# Substitutions in an antibody Fv against a Deinococcus ester cyclase

The target was an ester cyclase from Deinococcus: MSNKNLAYRFAQSLTERDEPGYASLLHPDYVNHNAFAAPGKDGSVSVFFQGFVPALPDFRVTVEDVYEDGDTLIARFKYSGTFTHPLMGYVPTGQPIEMRSIDIWRVQGGLLAEHWDELNTLEVFVQMGAATLNAPAAPEVQA

The starting Fv, with its heavy chain (HC) and light chain (LC) each numbered sequentially, was: VH: EVQLQQSGAELVKPGASVKLSCTASGFTDTQINVHWVKQRPEQGLEWIGRIFLVIEYTRYDPKFQGKATITADTSSNSAYLQVSSLTSEDTAVYYCARNYYYTTYMGYWGQGTSVTVSS VL: DIQMTQTTSSLSASLGDRVTISCRASQDISSLLNWYQQKPDGTVKLLIYYASNLHSGVPSRFSGSGSGTDYSLTISNLEQEDVATYFCQQRYGYLATFGGGTKLEIK

Modelled complex:
Amino acid sequence: MSNKNLAYRFAQSLTERDEPGYASLLHPDYVNHNAFAAPGKDGSVSVFFQGFVPALPDFRVTVEDVYEDGDTLIARFKYSGTFTHPLMGYVPTGQPIEMRSIDIWRVQGGLLAEHWDELNTLEVFVQMGAATLNAPAAPEVQA
Amino acid sequence: EVQLQQSGAELVKPGASVKLSCTASGFTDTQINVHWVKQRPEQGLEWIGRIFLVIEYTRYDPKFQGKATITADTSSNSAYLQVSSLTSEDTAVYYCARNYYYTTYMGYWGQGTSVTVSS
Amino acid sequence: DIQMTQTTSSLSASLGDRVTISCRASQDISSLLNWYQQKPDGTVKLLIYYASNLHSGVPSRFSGSGSGTDYSLTISNLEQEDVATYFCQQRYGYLATFGGGTKLEIK
Repeated sequence: MSNKNLAYRFAQSLTERDEPGYASLLHPDYVNHNAFAAPGKDGSVSVFFQGFVPALPDFRVTVEDVYEDGDTLIARFKYSGTFTHPLMGYVPTGQPIEMRSIDIWRVQGGLLAEHWDELNTLEVFVQMGAATLNAPAAPEVQA
Repeated sequence: EVQLQQSGAELVKPGASVKLSCTASGFTDTQINVHWVKQRPEQGLEWIGRIFLVIEYTRYDPKFQGKATITADTSSNSAYLQVSSLTSEDTAVYYCARNYYYTTYMGYWGQGTSVTVSS
Repeated sequence: DIQMTQTTSSLSASLGDRVTISCRASQDISSLLNWYQQKPDGTVKLLIYYASNLHSGVPSRFSGSGSGTDYSLTISNLEQEDVATYFCQQRYGYLATFGGGTKLEIK
């Protein structure tokens, strides 16, 4: 059995709003190194099923690439949806959001046991209306 | 063009099992869910469950858990529905339908398979 | 469990009429609602997905609307080929629950 199946189950469970199916992927002692999620298995479930999934009713997840090396699973995901309900306390914009991630998991006993990720977090906050980029300093003019 | 072809009508006895097939033709993409939907005579549509074809991952409506078994053969781009311990309540048309795994709408449907349970 | 109710089980209308079919969910389903058409010969096709999006190849006389718990399918300028039973379906979560159907006839 390929551990790559876990990446597809991850994507499908989120797309179908299948909280029990999502939770079943995670090892009971799950460790998540993502700073935006509360610790452990419950934190990972909550960030999606109390956050992104309700906020974007058309939330969908695509597996763009998936690799495995022993017990290490690596996946590149694209998340899409329309921001129509509050997320992290921010007022919805009604506009599209596209979030992209590279996720690394350690797999144990056929379950996702430990997780690291990198996301386009700044871009997502800008899309949400939650952040703006400061204008760069104008260069000094000699003339 | 994508088409779903279902197996032919079945006449079966109570207590037996039946296995229905659904085969996608026109392309070989296995990143789809295949759903099974039951329609009793003059009744509405009832979702039984689905299988994510490429990884053979199933989910069922709880009322069909143990009664229905959904399987797949990815090499032939096919899904199967087995209904066990047949009673008159299992007399129905059974449809298959599919969606890409990253969507939640059933864009393509098979023609349906009639199953009649009679003694 | 989310229940889907189509209170009108059948209706009759004349060619060219504007017809509206209603569907109510037992809870907010956040526009995760699809509409399907079942022709008299049993053929089933997707019409509308995510409450208001027309599926490829569906005539523009079909439209969907609604949010929260209340949804509608509207057929403008009714044609003979529109004789069918119309089902709503929720996809809020992994379950897929259909409404009871509304049979449309031409009088």

All structures and outcomes here are computed predictions, with no binding measurements behind them.

## HC Ile55 to Gln, HC Arg59 to Ser and LC Tyr94 to Lys

The first candidate combined HC Ile55 to Gln and HC Arg59 to Ser in CDR-H2 with LC Tyr94 to Lys in CDR-L3, and ranked worse than the starting design. HC Ile55 had rested against target Asn5, Tyr8 and Arg9, whereas glutamine missed Tyr8. HC Ser59 gave up arginine's salt bridge to target Asp18. LC Lys94 formed its own bridge to that aspartate but lost a backbone hydrogen bond to target Glu16. The new ion pair apparently could not offset the losses, and the starting design remained the current lead.

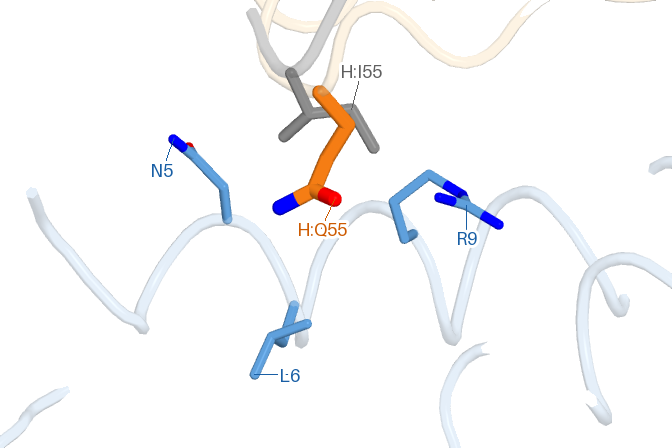
HC Ile55 to Gln, with the old binder overlaid on the new pose, the old side chain gray, the new one orange, and target Asn5, Leu6 and Arg9 blue. Each close-up shows one of several predicted models, with close polar atoms joined by dashes; the text follows the consensus of the predictions, so the two can differ.

## HC Asn33 to His and LC Gly93 to Gln

Pairing HC Asn33 to His in CDR-H1 with LC Gly93 to Gln in CDR-L3 was predicted to be severely damaging. The asparagine had hydrogen-bonded to target Gln12, and the glycine had grazed target Glu16 and Arg17. Larger side chains may have crowded these sites, but no reliable complex emerged to show it.

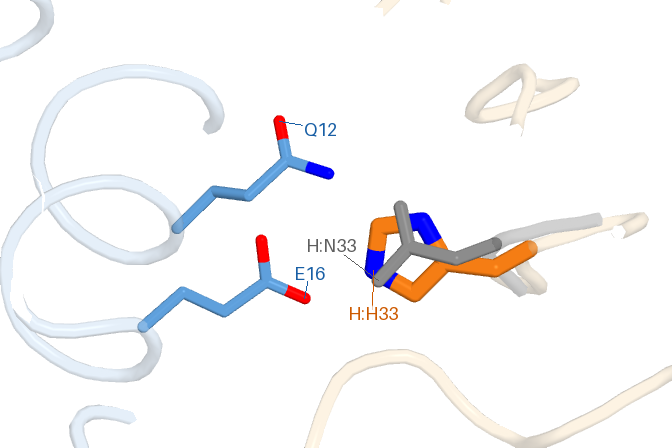
HC Asn33 to His, with target Gln12 and Glu16.

## HC Phe52 to Tyr, LC Tyr92 to Gln and LC Gly93 to Lys

Predicted binding was weaker with HC Phe52 to Tyr in CDR-H2 plus LC Tyr92 to Gln and LC Gly93 to Lys in CDR-L3. HC Tyr52 lay against target Tyr8 and Gln12, as phenylalanine had. LC Gln92 still hydrogen-bonded to target Arg17 but no longer packed against it, and LC Lys93 found no steady partner. Elsewhere, HC Gln31 exchanged target Tyr8 for Val63, and HC Tyr101 also lost contact with Tyr8. Reduced aromatic packing was one plausible cause.

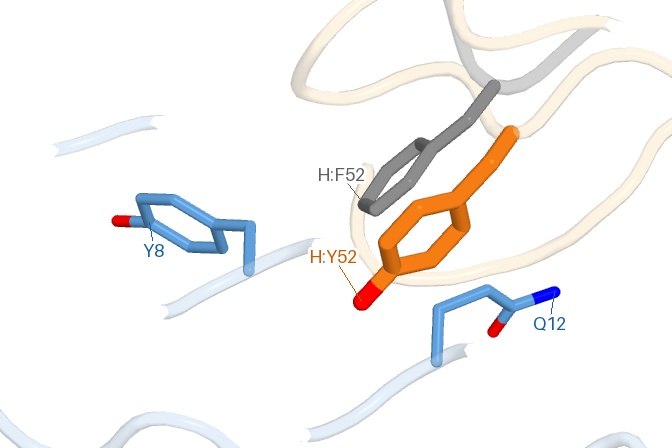
HC Phe52 to Tyr, with target Tyr8 and Gln12.

## HC Phe52 to Leu

On its own, HC Phe52 to Leu was predicted to be tolerated, ranking about level with the current lead. The ring had covered target Tyr8 and Gln12, while the smaller leucine only brushed Gln12. HC Arg50 traded its hydrogen bond to that glutamine for packing, and HC Tyr57 also settled against it, perhaps compensating. The substitution was not retained at this step.

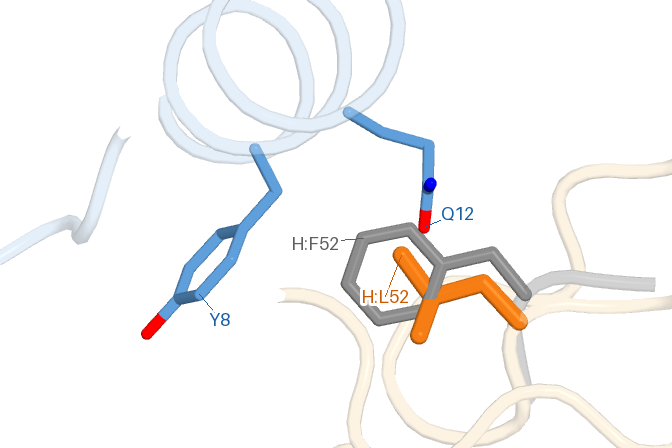
HC Phe52 to Leu, with target Tyr8 and Gln12.

## LC Ser31 to Met

LC Ser31 to Met in CDR-L1 left predicted affinity essentially unchanged. Neither side chain engaged the target consistently, so the added hydrophobic surface probably had nothing to act on. The starting design stayed in place.

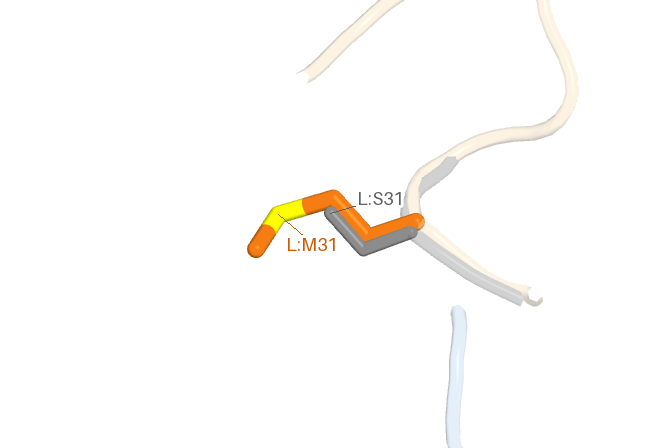
LC Ser31 to Met, with no target residue near enough to draw.

## HC Phe52 to Leu and LC Leu32 to Asn

Predicted affinity rose when HC Phe52 to Leu was joined by LC Leu32 to Asn in CDR-L1. LC Leu32 had simply packed against target Arg17 and Pro57. Asparagine, similar in size but polar, stayed against Arg17 and hydrogen-bonded both to it and to the Pro57 backbone. HC Leu52 touched target Gln12 but not Tyr8, while HC Arg50 and LC Tyr92 lost their hydrogen bonds to target Gln12 and Arg17, respectively.

Because HC Leu52 alone had been neutral, the gain probably came from LC Asn32, although cooperation between the two remained possible. Both substitutions entered the current lead.

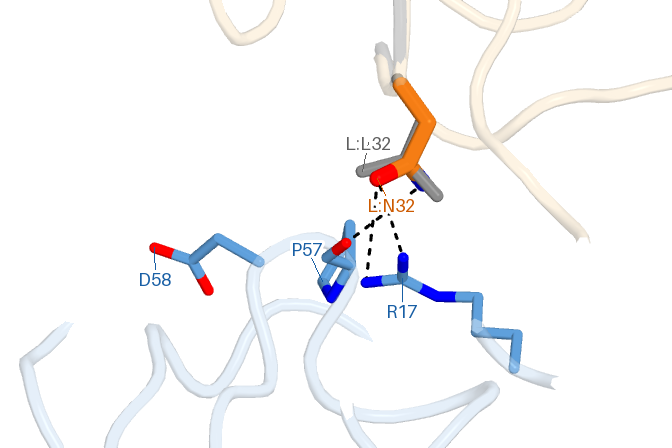
LC Leu32 to Asn, with target Arg17, Pro57 and Asp58.

## LC Asn32 to Ile

LC Asn32 to Ile was computed to be unfavorable and was dropped. Isoleucine leaned on target Pro57 but lost the bond to its backbone and all contact with target Arg17. Together with the leucine result, this suggested that these target loops favored a hydrogen-bonding partner over a purely aliphatic one.

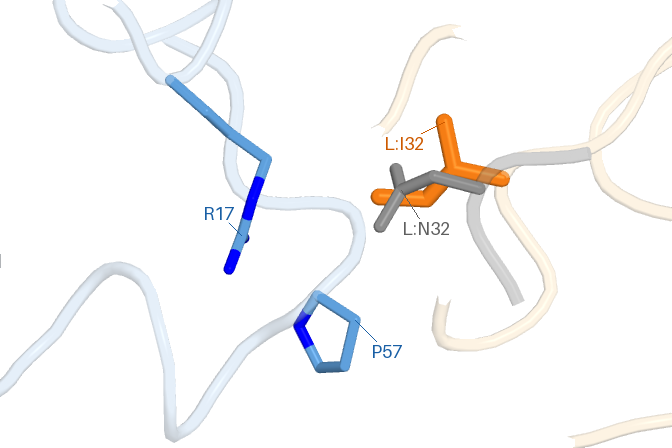
LC Asn32 to Ile, with target Arg17 and Pro57.

## LC Ser30 to Asn

LC Ser30 to Asn, also in CDR-L1, was predicted to be advantageous. Serine had scarcely reached target Pro57, whereas asparagine packed against it and hydrogen-bonded to the backbone of target Pro54. The longer side chain seemed to bring a polar group within range of the target's main chain. This candidate became the current lead.

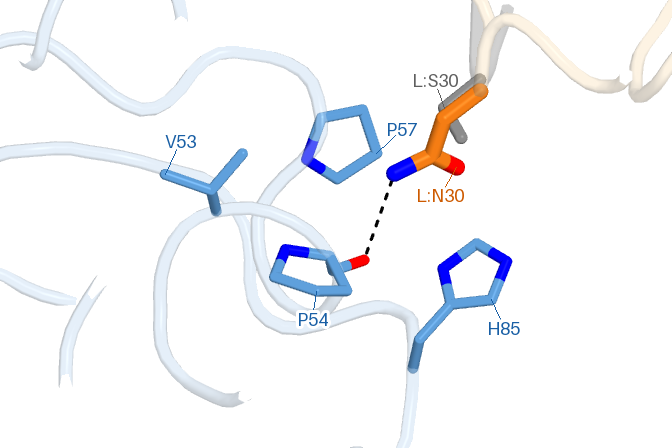
LC Ser30 to Asn, with target Val53, Pro54, Pro57 and His85.

## HC Tyr101 to Met and LC Asn32 to Tyr

A candidate with HC Tyr101 to Met in CDR-H3 and LC Asn32 to Tyr ranked far worse. HC Tyr101 had spanned target Tyr8, Thr62 and Val63 and hydrogen-bonded to the Val63 backbone. Methionine, lacking the ring and hydroxyl, touched only the target helix at Tyr8, Ala11 and Gln12, and HC Gln31 lost its bond to Tyr8. LC Tyr32 preserved asparagine's interactions and added contacts with target Asp58. Losing the grip on the target strand thus seemed the likelier cause, though neither substitution was tested alone.

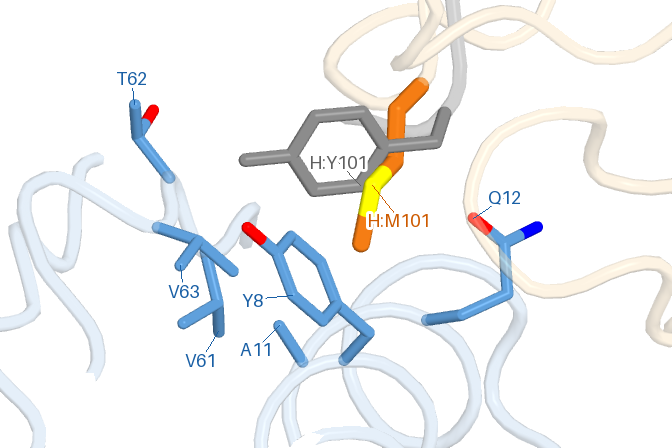
HC Tyr101 to Met, with target Tyr8, Ala11, Gln12, Thr62 and Val63.

## HC Arg59 to Leu and HC Thr104 to His

With HC Arg59 to Leu and, in CDR-H3, HC Thr104 to His, predicted affinity fell sharply. Leucine could not reproduce the salt bridge to target Asp18, and histidine put a ring where threonine had fitted against target Thr15. Either might have mattered, but the pose was too uncertain to tell.

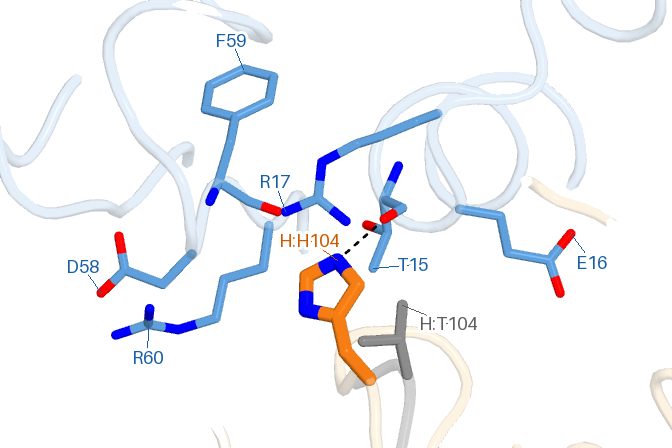
HC Thr104 to His, with target Thr15, Glu16, Arg17 and Asp58 through Arg60.

## HC Leu52 to Trp, HC Tyr101 to Trp and LC Ser31 to Thr

Together, HC Leu52 to Trp, HC Tyr101 to Trp and LC Ser31 to Thr were computed to be highly unfavorable. The bulky indoles replaced side chains lying against target Gln12 and the Tyr8, Thr62 and Val63 patch, while LC Ser31 had only skimmed target Pro57. Overfilling was a reasonable guess, although the Fv could not be placed with confidence.

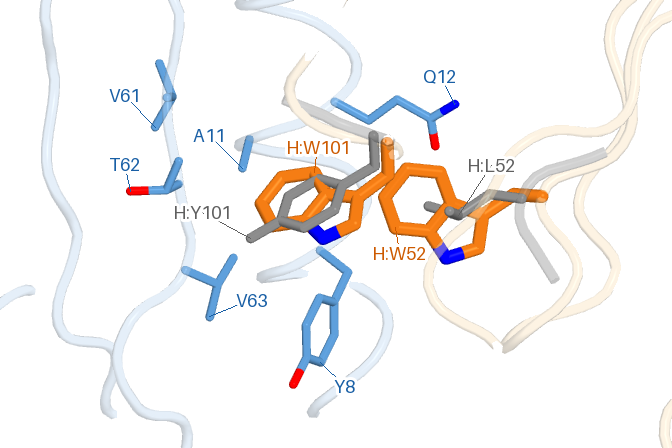
HC Tyr101 to Trp and HC Leu52 to Trp, with target Tyr8, Gln12, Thr62 and Val63.

## HC Tyr57 to Leu, LC Asn32 to Tyr and LC Tyr94 to Arg

Predicted binding was much weaker after HC Tyr57 to Leu in CDR-H2, LC Asn32 to Tyr and LC Tyr94 to Arg. In the current lead, HC Tyr57 contacted target Arg9 and Gln12, LC Asn32 linked target Arg17 and Pro57, and LC Tyr94 rested on target Asp18. Without a dependable structure, the effects at these sites could not be separated.

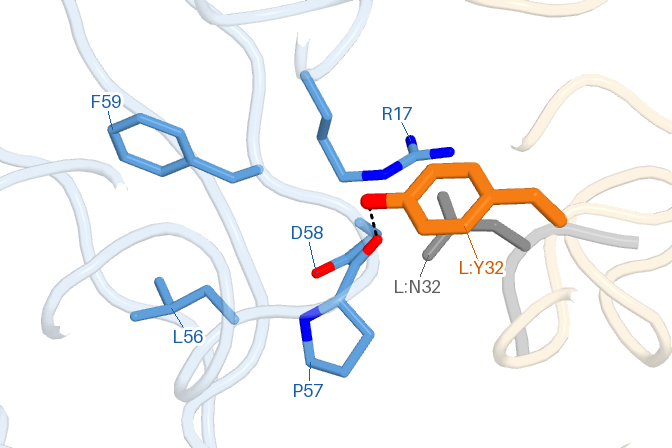
LC Asn32 to Tyr, with target Arg17 and Leu56 through Phe59.

## HC Arg59 to Leu, LC Asn30 to Asp and LC Tyr92 to Phe

The combination of HC Arg59 to Leu, LC Asn30 to Asp and LC Tyr92 to Phe was predicted to be very damaging. Target Asp18 again lost its charged partner. Aspartate lacked the amide donor that had presumably bonded to the target Pro54 backbone, and phenylalanine removed the hydroxyl from a ring beside target Arg17 and Val53. No trustworthy pose was available to test these explanations.

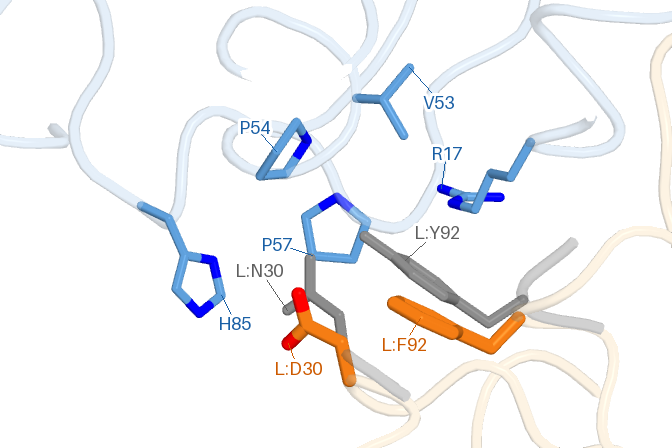
LC Asn30 to Asp and LC Tyr92 to Phe, with target Arg17, Val53, Pro54 and Pro57.

## HC Arg59 to Tyr and LC Asn30 to His

HC Arg59 to Tyr with LC Asn30 to His ranked far worse than the current lead. Rings replaced both the cation paired with target Asp18 and the amide beside target Pro54 and Pro57. Disrupted polar interactions may have been responsible, but the new contacts could not be modelled reliably.

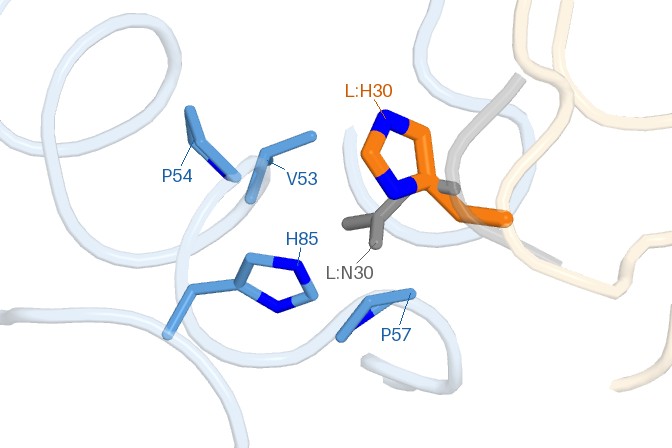
LC Asn30 to His, with target Val53, Pro54, Pro57 and His85.

## LC Tyr92 to Gln and LC Tyr94 to Ser

Predicted affinity fell steeply with LC Tyr92 to Gln and LC Tyr94 to Ser. LC Tyr92 had packed against target Arg17 and Val53, but glutamine made only glancing contact with target Glu16 and Arg17. LC Ser94 still touched target Asp18, though with a much smaller side chain. Broad aromatic surfaces in CDR-L3 appeared to matter, and the current lead kept both tyrosines.

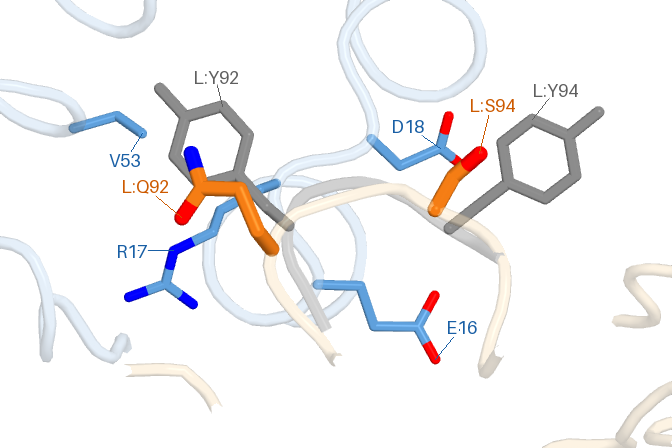
LC Tyr94 to Ser and LC Tyr92 to Gln, with target Glu16, Arg17, Asp18 and Val53.

## HC Tyr57 to Asp, HC Tyr102 to Thr and LC Arg91 to Lys

Predicted binding was much stronger with HC Tyr57 to Asp, HC Tyr102 to Thr in CDR-H3 and LC Arg91 to Lys in CDR-L3. HC Asp57 gave up tyrosine's contact with target Gln12 but stayed against target Arg9 and added a salt bridge to it. HC Thr102 settled onto target Thr62, which the larger tyrosine had only brushed. LC Lys91 kept the salt bridge to target Glu16 and also packed against it, while the HC Tyr101 backbone gained a hydrogen bond to target Gln12. Charge pairing and a closer fit may both have helped, but no single substitution could be credited. All three were carried forward.

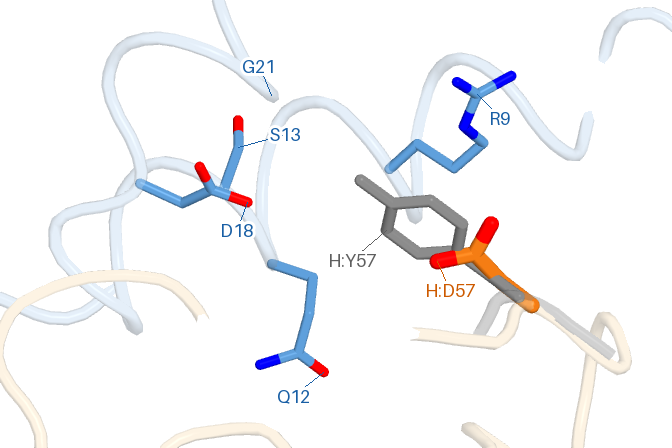
HC Tyr57 to Asp, with target Arg9, Gln12, Ser13 and Asp18.

## The resulting design and what the target favored

The best design carried HC Phe52 to Leu, HC Tyr57 to Asp, HC Tyr102 to Thr, LC Ser30 to Asn, LC Leu32 to Asn and LC Arg91 to Lys. It ranked far better than the start, and its interface was predicted with confidence.

Its sequence was: VH: EVQLQQSGAELVKPGASVKLSCTASGFTDTQINVHWVKQRPEQGLEWIGRILLVIEDTRYDPKFQGKATITADTSSNSAYLQVSSLTSEDTAVYYCARNYYTTTYMGYWGQGTSVTVSS VL: DIQMTQTTSSLSASLGDRVTISCRASQDINSNLNWYQQKPDGTVKLLIYYASNLHSGVPSRFSGSGSGTDYSLTISNLEQEDVATYFCQQKYGYLATFGGGTKLEIK

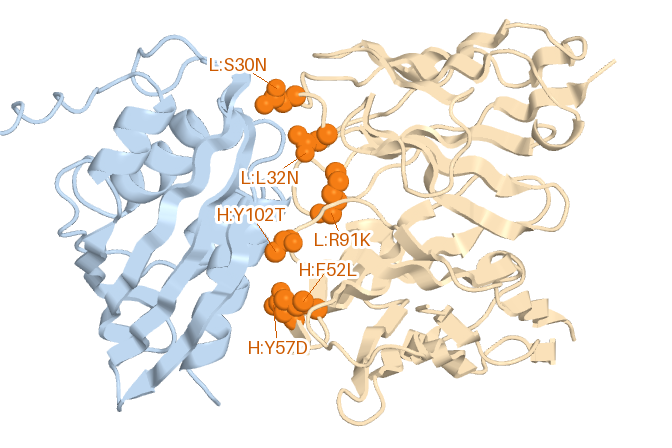
The whole final complex, with the target pale blue, the binder pale orange and the side chains that differ from the start as orange spheres.

The predictions favored opposite charges facing target Arg9, Glu16 and Asp18, supplied respectively by HC Asp57, by HC Arg50 with LC Lys91, and by HC Arg59. They also favored small amides at LC positions 30 and 32, able to hydrogen-bond to the target backbone at Pro54 and Pro57. These amides were the gains most clearly traced to individual positions.

Along the target helix bearing Tyr8 and Gln12, HC Gln31 and HC Asn33 provided hydrogen bonds, and HC Leu52, Val54 and Ile55 provided aliphatic packing. The preferred designs kept tyrosine at HC position 101, joining that helix to the Val63 strand, and at LC positions 92 and 94, against target Arg17 and Asp18.

The predictions argued against an aliphatic residue at LC position 32. They also disfavored every candidate that replaced HC Arg59, removed any of those three tyrosines or enlarged LC Gly93, although those substitutions always came with others, so their individual costs remained uncertain.